User: The target is a DUF1659 domain-containing protein from Clostridium, possibly a single domain of it: MAITRIQTGCTLAIEVQKGEDKLGDPIYTKKNFSSVNPKRTPEEVFEVAQAFEKIFANDCKNYFITDISKLMQEED

The starting antibody Fv is: VH: QVQLVQSGAEVKKPGASVKVSCKASGYTSSVYADNWVRQAPGQGLEWMGLILAHFGLTNYAQKLQGRVTMTTDTSTSTAYMELRSLRSDDTAVYYCARIEDPTGIRYWGQGTLVTVSS VL: DIQMTQSPSSLSASVGDRVTITCKASQNINSYLGWYQQKPGKAPKRLIYSASSLESGVPSRFSGSGSGTEFTLTISNLQPEDFATYYCQQYNDLPFTFGQGTKLEIK

Backbone model:
Amino acid sequence: MAITRIQTGCTLAIEVQKGEDKLGDPIYTKKNFSSVNPKRTPEEVFEVAQAFEKIFANDCKNYFITDISKLMQEED
Amino acid sequence: QVQLVQSGAEVKKPGASVKVSCKASGYTSSVYADNWVRQAPGQGLEWMGLILAHFGLTNYAQKLQGRVTMTTDTSTSTAYMELRSLRSDDTAVYYCARIEDPTGIRYWGQGTLVTVSS
Amino acid sequence: DIQMTQSPSSLSASVGDRVTITCKASQNINSYLGWYQQKPGKAPKRLIYSASSLESGVPSRFSGSGSGTEFTLTISNLQPEDFATYYCQQYNDLPFTFGQGTKLEIK
């Protein structure tokens, strides 16, 4: 009886400035994108983030990768 | 500039799926995002989601998460939107709409009527 | 999500009139707002981008103003071809959202 780990998702979250609080400090929110190719290098993911800034007028702070995997039990 | 031409009208039964295409012609940017927007009869515009071309990254409206898939084929300059498990309230005109710079959506396809009837 | 509220939902006006349509955002969207015109059976057409910038080929009788949470579209010297439905749309945050629309009818 074998247990396998199958990656079922990879998301990119871009932390973008939404505005400022009453003290003038930046407020950030995360924008999620699905279908990230999990084989992409950090450099390739960063290129996507730069393209996001070129297409959308948001100031970006941080970028996060989340991998999600399904555990499956194989039948004999 | 850019012209977006969509596939023809579709009639579907509840529970089926539909896949609408949107082909771009003319000069286009190397980096762009294709949005899908729908409009039920007599109603306003509803944003469904977008895809970043060449990267395949998507962001879907929460109410459609799990039922919608957006893809692109950059070799043919064509975007696709597939909506599954159709319901009668999915009857609408579906538009593709393109962003090429920080000024927002500029180009719209002509729309594709999808009718879901029981 | 950012809610966009247009007012009025509909209005009647005569050729030559000046009309104003307002759009209110539930949160600051800076100037990332577009105005779109839609005629029956047609796709929306962009009139204004970045809150106040006029799209190429759009008559100067259309103008946009505002920033932050309150925005206006003004149509001066109303023409027969201006009778349509108008939408605002914010592109500051995902998900992008539209106002519910303003139907401009001939009086």

How does it sit?

Expert: Structures and effects on binding here are all computed predictions, not measurements. Numbering runs sequentially along each chain.

Heavy-chain CDR-H1 and CDR-H2 cover a hydrophobic patch formed by target Phe33, Val36, Val48, Ala51, Ile55 and Phe56, while CDR-H3 reaches target Ile55 and Ala57. Light-chain CDR-L3 lies against target Lys31 and Phe33.

User: What does heavy-chain p.Asp101Thr with light-chain p.Leu94Met do?

Expert: The prediction is essentially unchanged, so the parent stays. In CDR-H3, threonine only grazes target Lys54 and Ile55, as aspartate does. In CDR-L3, methionine keeps leucine's packing on target Lys31 and Phe33, though the backbone hydrogen bond to Lys31 goes.

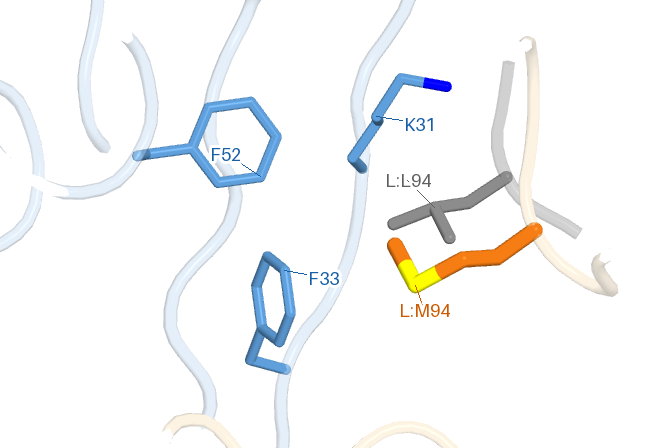
Light-chain p.Leu94Met near target Lys31, Phe33 and Phe52, with the old side chain gray, the new one orange and target residues blue. Only one of the repeated predictions is pictured each time, with dashes for its possible hydrogen bonds; a bond that most other predictions lack is treated as absent in the text.

User: And heavy-chain p.Phe55Tyr?

Expert: This mutant is predicted to bind more tightly and becomes the parent. Both rings pack from CDR-H2 onto target Val48 and Ala51. The hydroxyl forms no new hydrogen bond, so the contacts leave the gain unexplained.

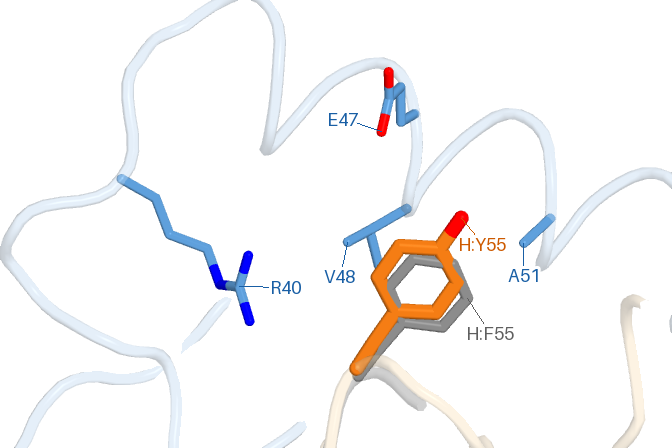
Heavy-chain p.Phe55Tyr with target Arg40, Glu47, Val48 and Ala51.

User: What about heavy-chain p.Tyr32Leu?

Expert: It is disfavored by the calculation. This CDR-H1 tyrosine only brushes target Ile55, yet with leucine no reliable pose emerges. The ring may support its loop in this parent.

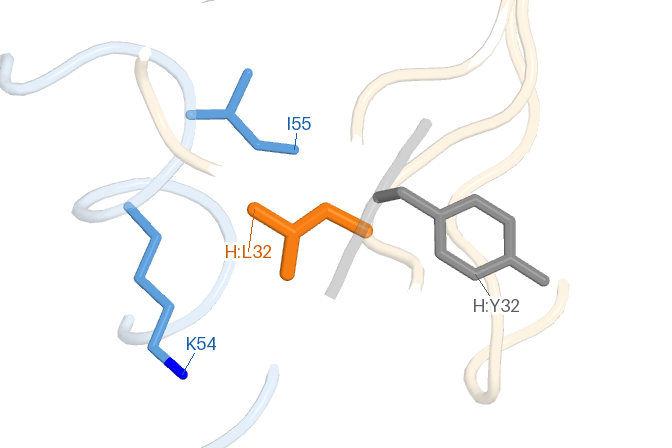
Heavy-chain p.Tyr32Leu beside target Lys54 and Ile55.

User: How about heavy-chain p.Leu52Met with light-chain p.Leu94Tyr?

Expert: The pair comes out behind in the prediction, with no dependable pose. In the parent, heavy-chain Leu52 packs against target Phe56, and light-chain Leu94 against target Lys31 and Phe33. Flexible methionine or bulky tyrosine may fit these spots poorly, but their effects cannot be separated.

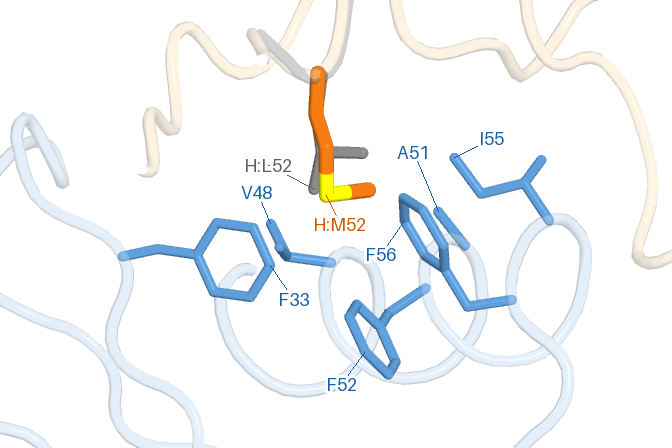
Heavy-chain p.Leu52Met among target Phe33, Val48, Ala51, Phe52, Ile55 and Phe56.

User: And heavy-chain p.Asp101Leu?

Expert: Weaker binding is predicted, and the placement becomes uncertain. Aspartate makes only glancing contact with target Lys54 and Ile55. Since threonine is tolerated in the earlier pair, polarity may matter more here than charge.

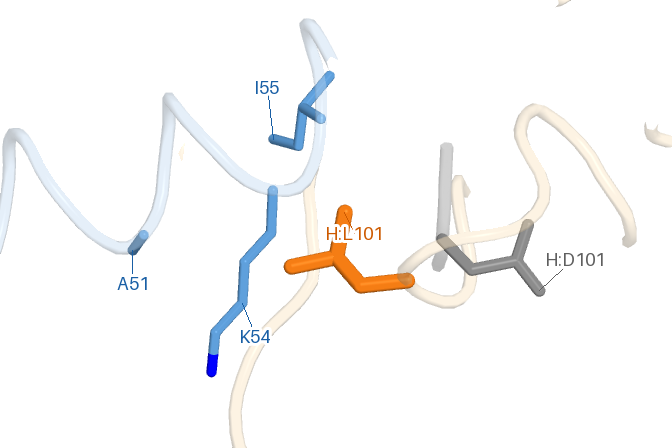
Heavy-chain p.Asp101Leu near target Ala51, Lys54 and Ile55.

User: What happens with heavy-chain p.Tyr32Leu/p.Gly56Trp/p.Leu57Tyr?

Expert: The calculation favors it, making it the new parent. The pose shifts, and heavy-chain Leu32 now packs on target Lys54 and Ile55. Where glycine skims target Ser34 and Ser35, tryptophan spreads over Val36, Asn37, Arg40, Val45 and Val48. Heavy-chain Tyr57 trades leucine's packing on target Phe33 and Val36 for Phe52, keeps Val48, and hydrogen-bonds to the Ser34 backbone.

The added burial plausibly outweighs the hydrogen bonds lost from heavy-chain Thr58 and Asn59. Because p.Tyr32Leu alone is disfavored, the gain seems to need one or both CDR-H2 mutations.

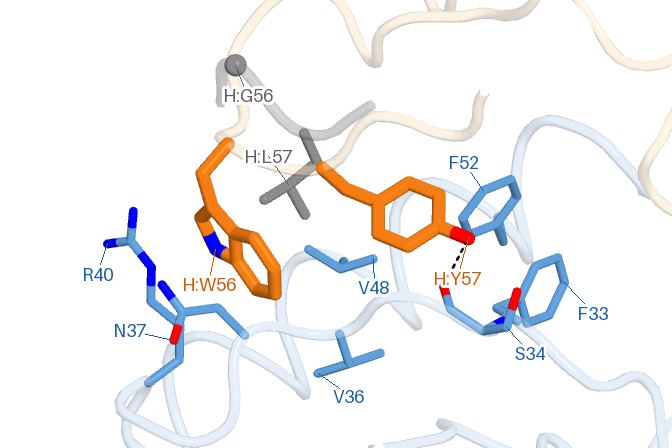
Heavy-chain p.Gly56Trp/p.Leu57Tyr with target Ser34, Val36, Arg40, Val48 and Phe52, the old binder laid onto the new pose.

User: What about heavy-chain p.Trp56Glu/p.Pro102Gly?

Expert: This one is predicted to bind more weakly. Glutamate forms a salt bridge with target Arg40 but gives up tryptophan's other packing. Glycine in CDR-H3 exchanges proline's contact with target Ala57 for a backbone hydrogen bond to Ile55. The polar gains apparently fail to repay the lost packing.

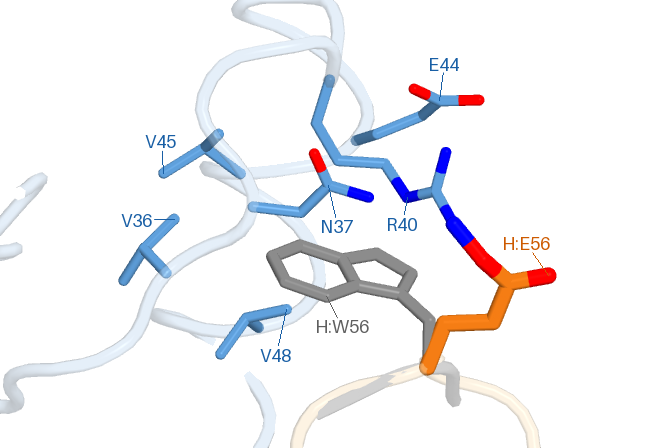
Heavy-chain p.Trp56Glu with target Val36, Asn37, Arg40, Glu44, Val45 and Val48.

User: And heavy-chain p.Tyr55Arg/p.Tyr57Trp?

Expert: It comes out far behind in the prediction, without a credible pose. The parent's heavy-chain Tyr55 rests on target Glu47 and Ala51, and arginine brings no evident benefit despite that nearby acid. Tryptophan also lacks the hydroxyl that heavy-chain Tyr57 can offer target Ser34. Either mutation could be responsible.

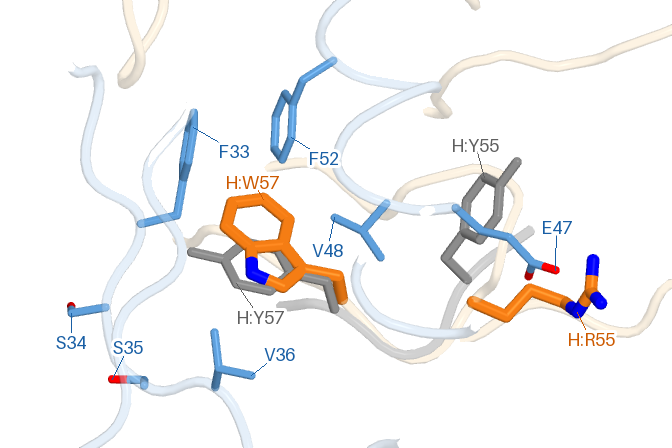
Heavy-chain p.Tyr55Arg/p.Tyr57Trp near target Ser34, Val36, Glu47, Val48 and Phe52.

User: How does heavy-chain p.Tyr57Trp/p.Asp101Glu with light-chain p.Asn30Ala fare?

Expert: The calculation strongly disfavors it. Heavy-chain Trp57 packs on target Phe33, Val36, Val48 and Phe52 but loses the Ser34 hydrogen bond, while neighboring Trp56 loses target Val36 and Asn37. The larger ring may crowd its neighbor. The other two mutations replace faint contacts with no steady ones, and may contribute too.

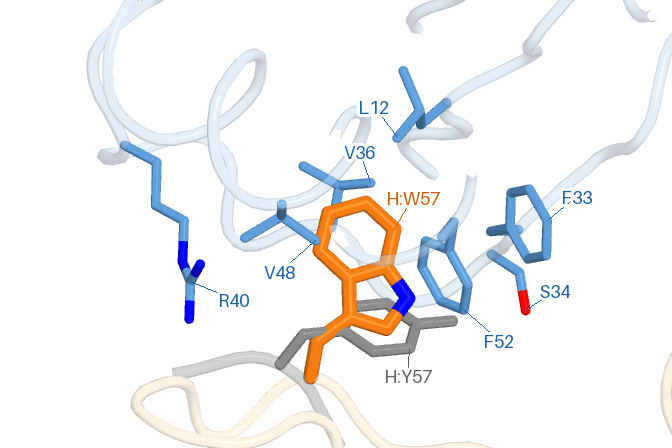
Heavy-chain p.Tyr57Trp with target Phe33, Ser34, Val36, Val48 and Phe52.

User: What about heavy-chain p.Val31Ile/p.Tyr55Leu with light-chain p.Asn30Gly?

Expert: The mutant falls behind in the prediction. Isoleucine reaches target Ala51, Lys54 and Ile55, where the parent's valine has no steady contact. Leucine keeps target Glu47 and swaps Ala51 for Val48, while glycine loses asparagine's faint touch on target Lys18. With packing added overall, the contacts do not explain the decline.

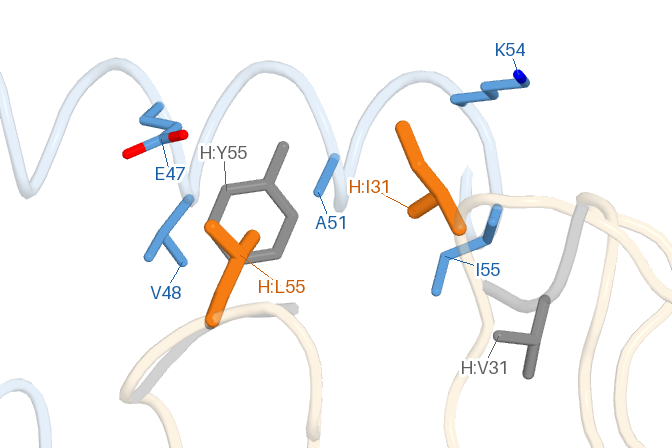
Heavy-chain p.Val31Ile/p.Tyr55Leu with target Glu47, Val48, Ala51, Lys54 and Ile55.

User: And heavy-chain p.Trp56Gly/p.Tyr57Ile?

Expert: Much weaker binding is predicted, with no trustworthy pose. Glycine removes the ring covering the target between Val36 and Val48, and isoleucine cannot reproduce tyrosine's hydrogen bond to target Ser34. CDR-H2 probably loses its main hold.

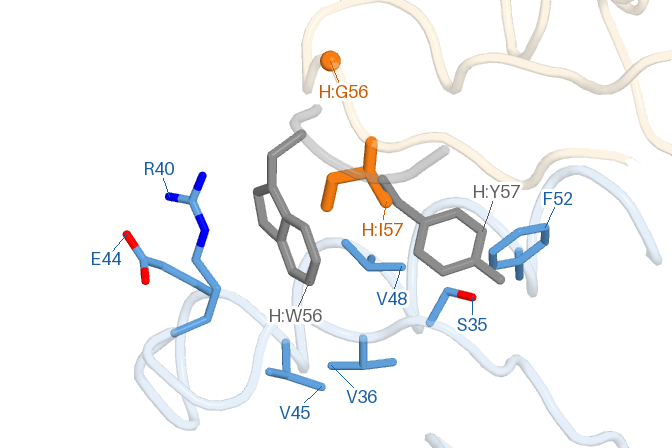
Heavy-chain p.Trp56Gly/p.Tyr57Ile laid onto the parent's pose, near target Val36, Arg40, Val45, Val48 and Phe52.

User: What does heavy-chain p.Trp56Ile/p.Pro102Val do?

Expert: It is heavily disfavored by the calculation. Isoleucine retains only target Val48 from tryptophan's footprint, and heavy-chain Tyr55 loses its packing too. Valine keeps target Ala57 and adds Ile55, Phe56 and a backbone hydrogen bond, evidently without compensating. Hydrophobicity alone seems insufficient at heavy-chain position 56.

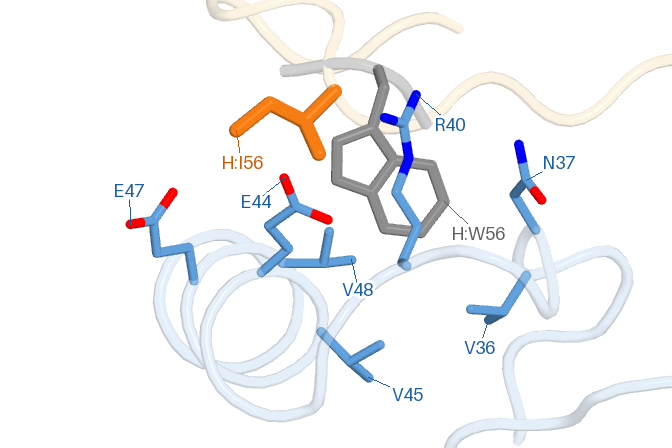
Heavy-chain p.Trp56Ile with target Val36, Asn37, Arg40, Val45 and Val48.

User: And heavy-chain p.Tyr55Phe?

Expert: It comes out level in the prediction, and the parent is kept. Phenylalanine preserves packing on target Glu47 and Ala51 and adds Val48. In this pose the hydroxyl appears dispensable.

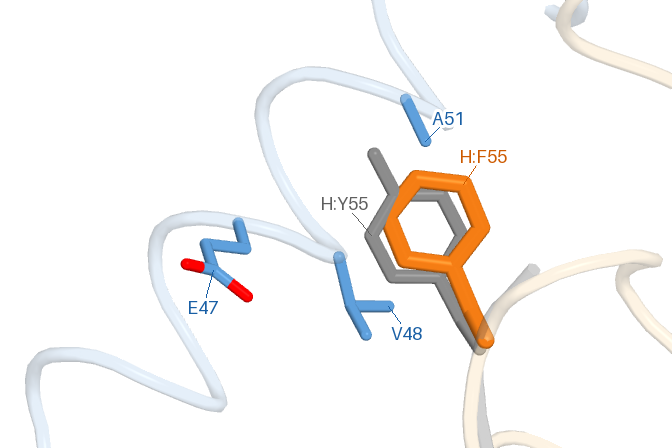
Heavy-chain p.Tyr55Phe beside target Glu47, Val48 and Ala51.

User: What about heavy-chain p.Ala33Gly?

Expert: The mutant is predicted to bind more weakly. Alanine's slight contact with target Ile55 disappears, and heavy-chain Trp56 loses target Val36, Asn37 and Val45. This suggests an indirect effect, perhaps through a looser CDR-H1.

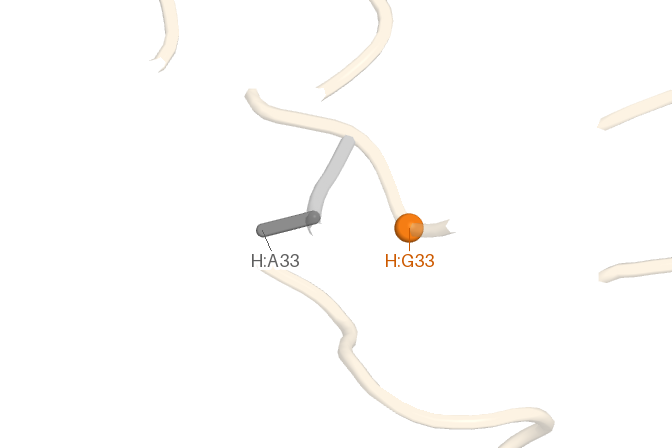
Heavy-chain p.Ala33Gly, the old binder laid onto the new pose, with no target residue close enough to draw.

User: How about heavy-chain p.Tyr55Leu with light-chain p.Asn30Gln?

Expert: This pair comes out ahead in the prediction and becomes the parent. Leucine keeps target Glu47 but loses Ala51. The longer glutamine in CDR-L1 grazes target Lys31 as well as Lys18. These small changes do not explain the gain, and since the same leucine appears in a disfavored mutant, its partners seem to matter.

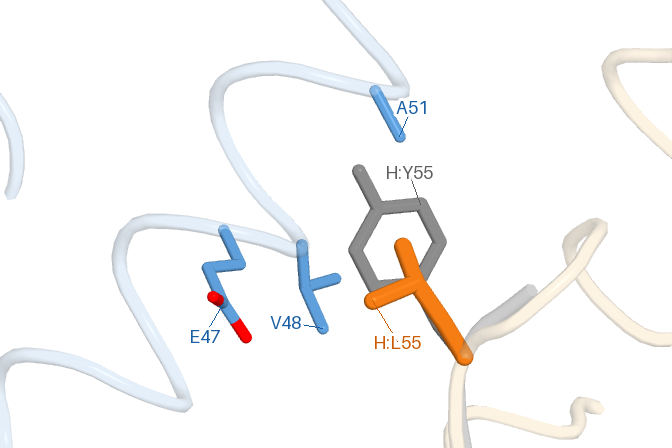
Heavy-chain p.Tyr55Leu with target Glu47, Val48 and Ala51.

User: And heavy-chain p.Ala33Lys/p.Tyr57Leu?

Expert: It is predicted to bind far more weakly, and no convincing pose forms. A long, charged lysine may not fit where alanine just reaches target Ile55. Leucine removes the ring that packs on target Val36, Val48 and Phe52, along with its hydrogen bond to Ser34. Neither mutation is isolated.

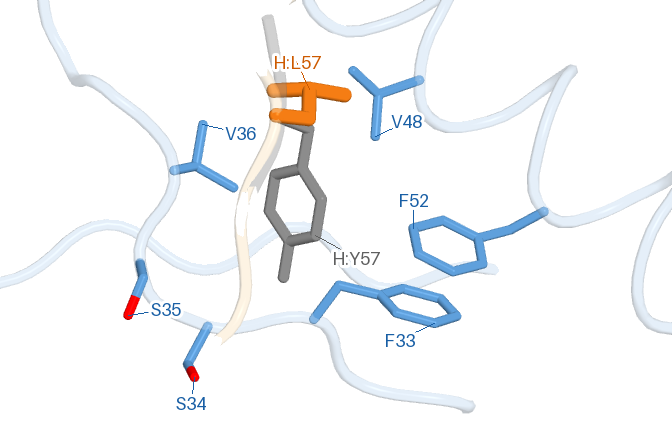
Heavy-chain p.Tyr57Leu laid onto the parent's pose, near target Phe33, Ser34, Val36, Val48 and Phe52.

User: Which design is best overall?

Expert: The one carrying heavy-chain p.Tyr32Leu/p.Phe55Leu/p.Gly56Trp/p.Leu57Tyr and light-chain p.Asn30Gln: VH: QVQLVQSGAEVKKPGASVKVSCKASGYTSSVLADNWVRQAPGQGLEWMGLILAHLWYTNYAQKLQGRVTMTTDTSTSTAYMELRSLRSDDTAVYYCARIEDPTGIRYWGQGTLVTVSS VL: DIQMTQSPSSLSASVGDRVTITCKASQNIQSYLGWYQQKPGKAPKRLIYSASSLESGVPSRFSGSGSGTEFTLTISNLQPEDFATYYCQQYNDLPFTFGQGTKLEIK

It is predicted to bind far more tightly than the start, though its modelled interface is only moderately confident.

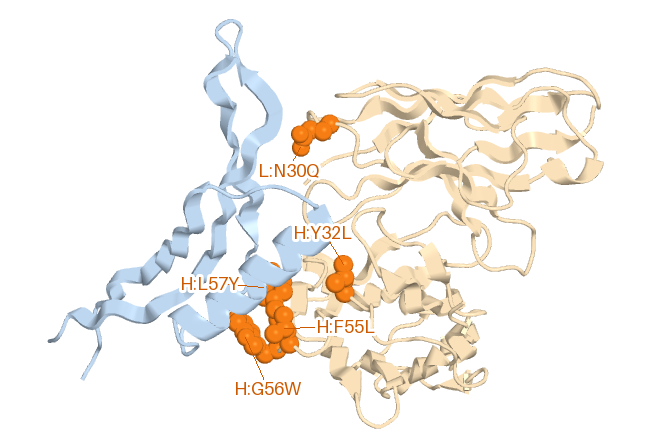
The final complex, target pale blue and binder pale orange, with side chains that differ from the start as orange spheres.

User: What does this target want from a binder?

Expert: The predictions favor two aromatics in heavy-chain CDR-H2. Trp56 lays a broad ring across target Val36, Asn37, Arg40, Glu44, Val45 and Val48, and hydrogen-bonds to the Glu44 backbone. Tyr57 combines packing on target Val36, Val48 and Phe52 with a hydrogen bond to the Ser34 backbone. Every mutant replacing either is disfavored, though each carries other mutations too.

Around them, the favored design uses leucines: heavy-chain Leu32 on target Lys54 and Ile55, heavy-chain Leu52 on target Val48 and Phe52, and light-chain Leu94 on target Phe33 and Phe52. Heavy-chain Pro102 covers target Ala57, while light-chain Tyr32 and Asn92 hydrogen-bond to target Asn58 and Lys31, respectively. Heavy-chain position 55 accepts leucine, phenylalanine or tyrosine, depending on context.

The calculations argue against heavy-chain Gly33, Leu101, or Leu32 on its own. Less conclusively, they discourage charged side chains at heavy-chain positions 33, 55 and 56, and trading the CDR-H2 rings for extra contacts elsewhere.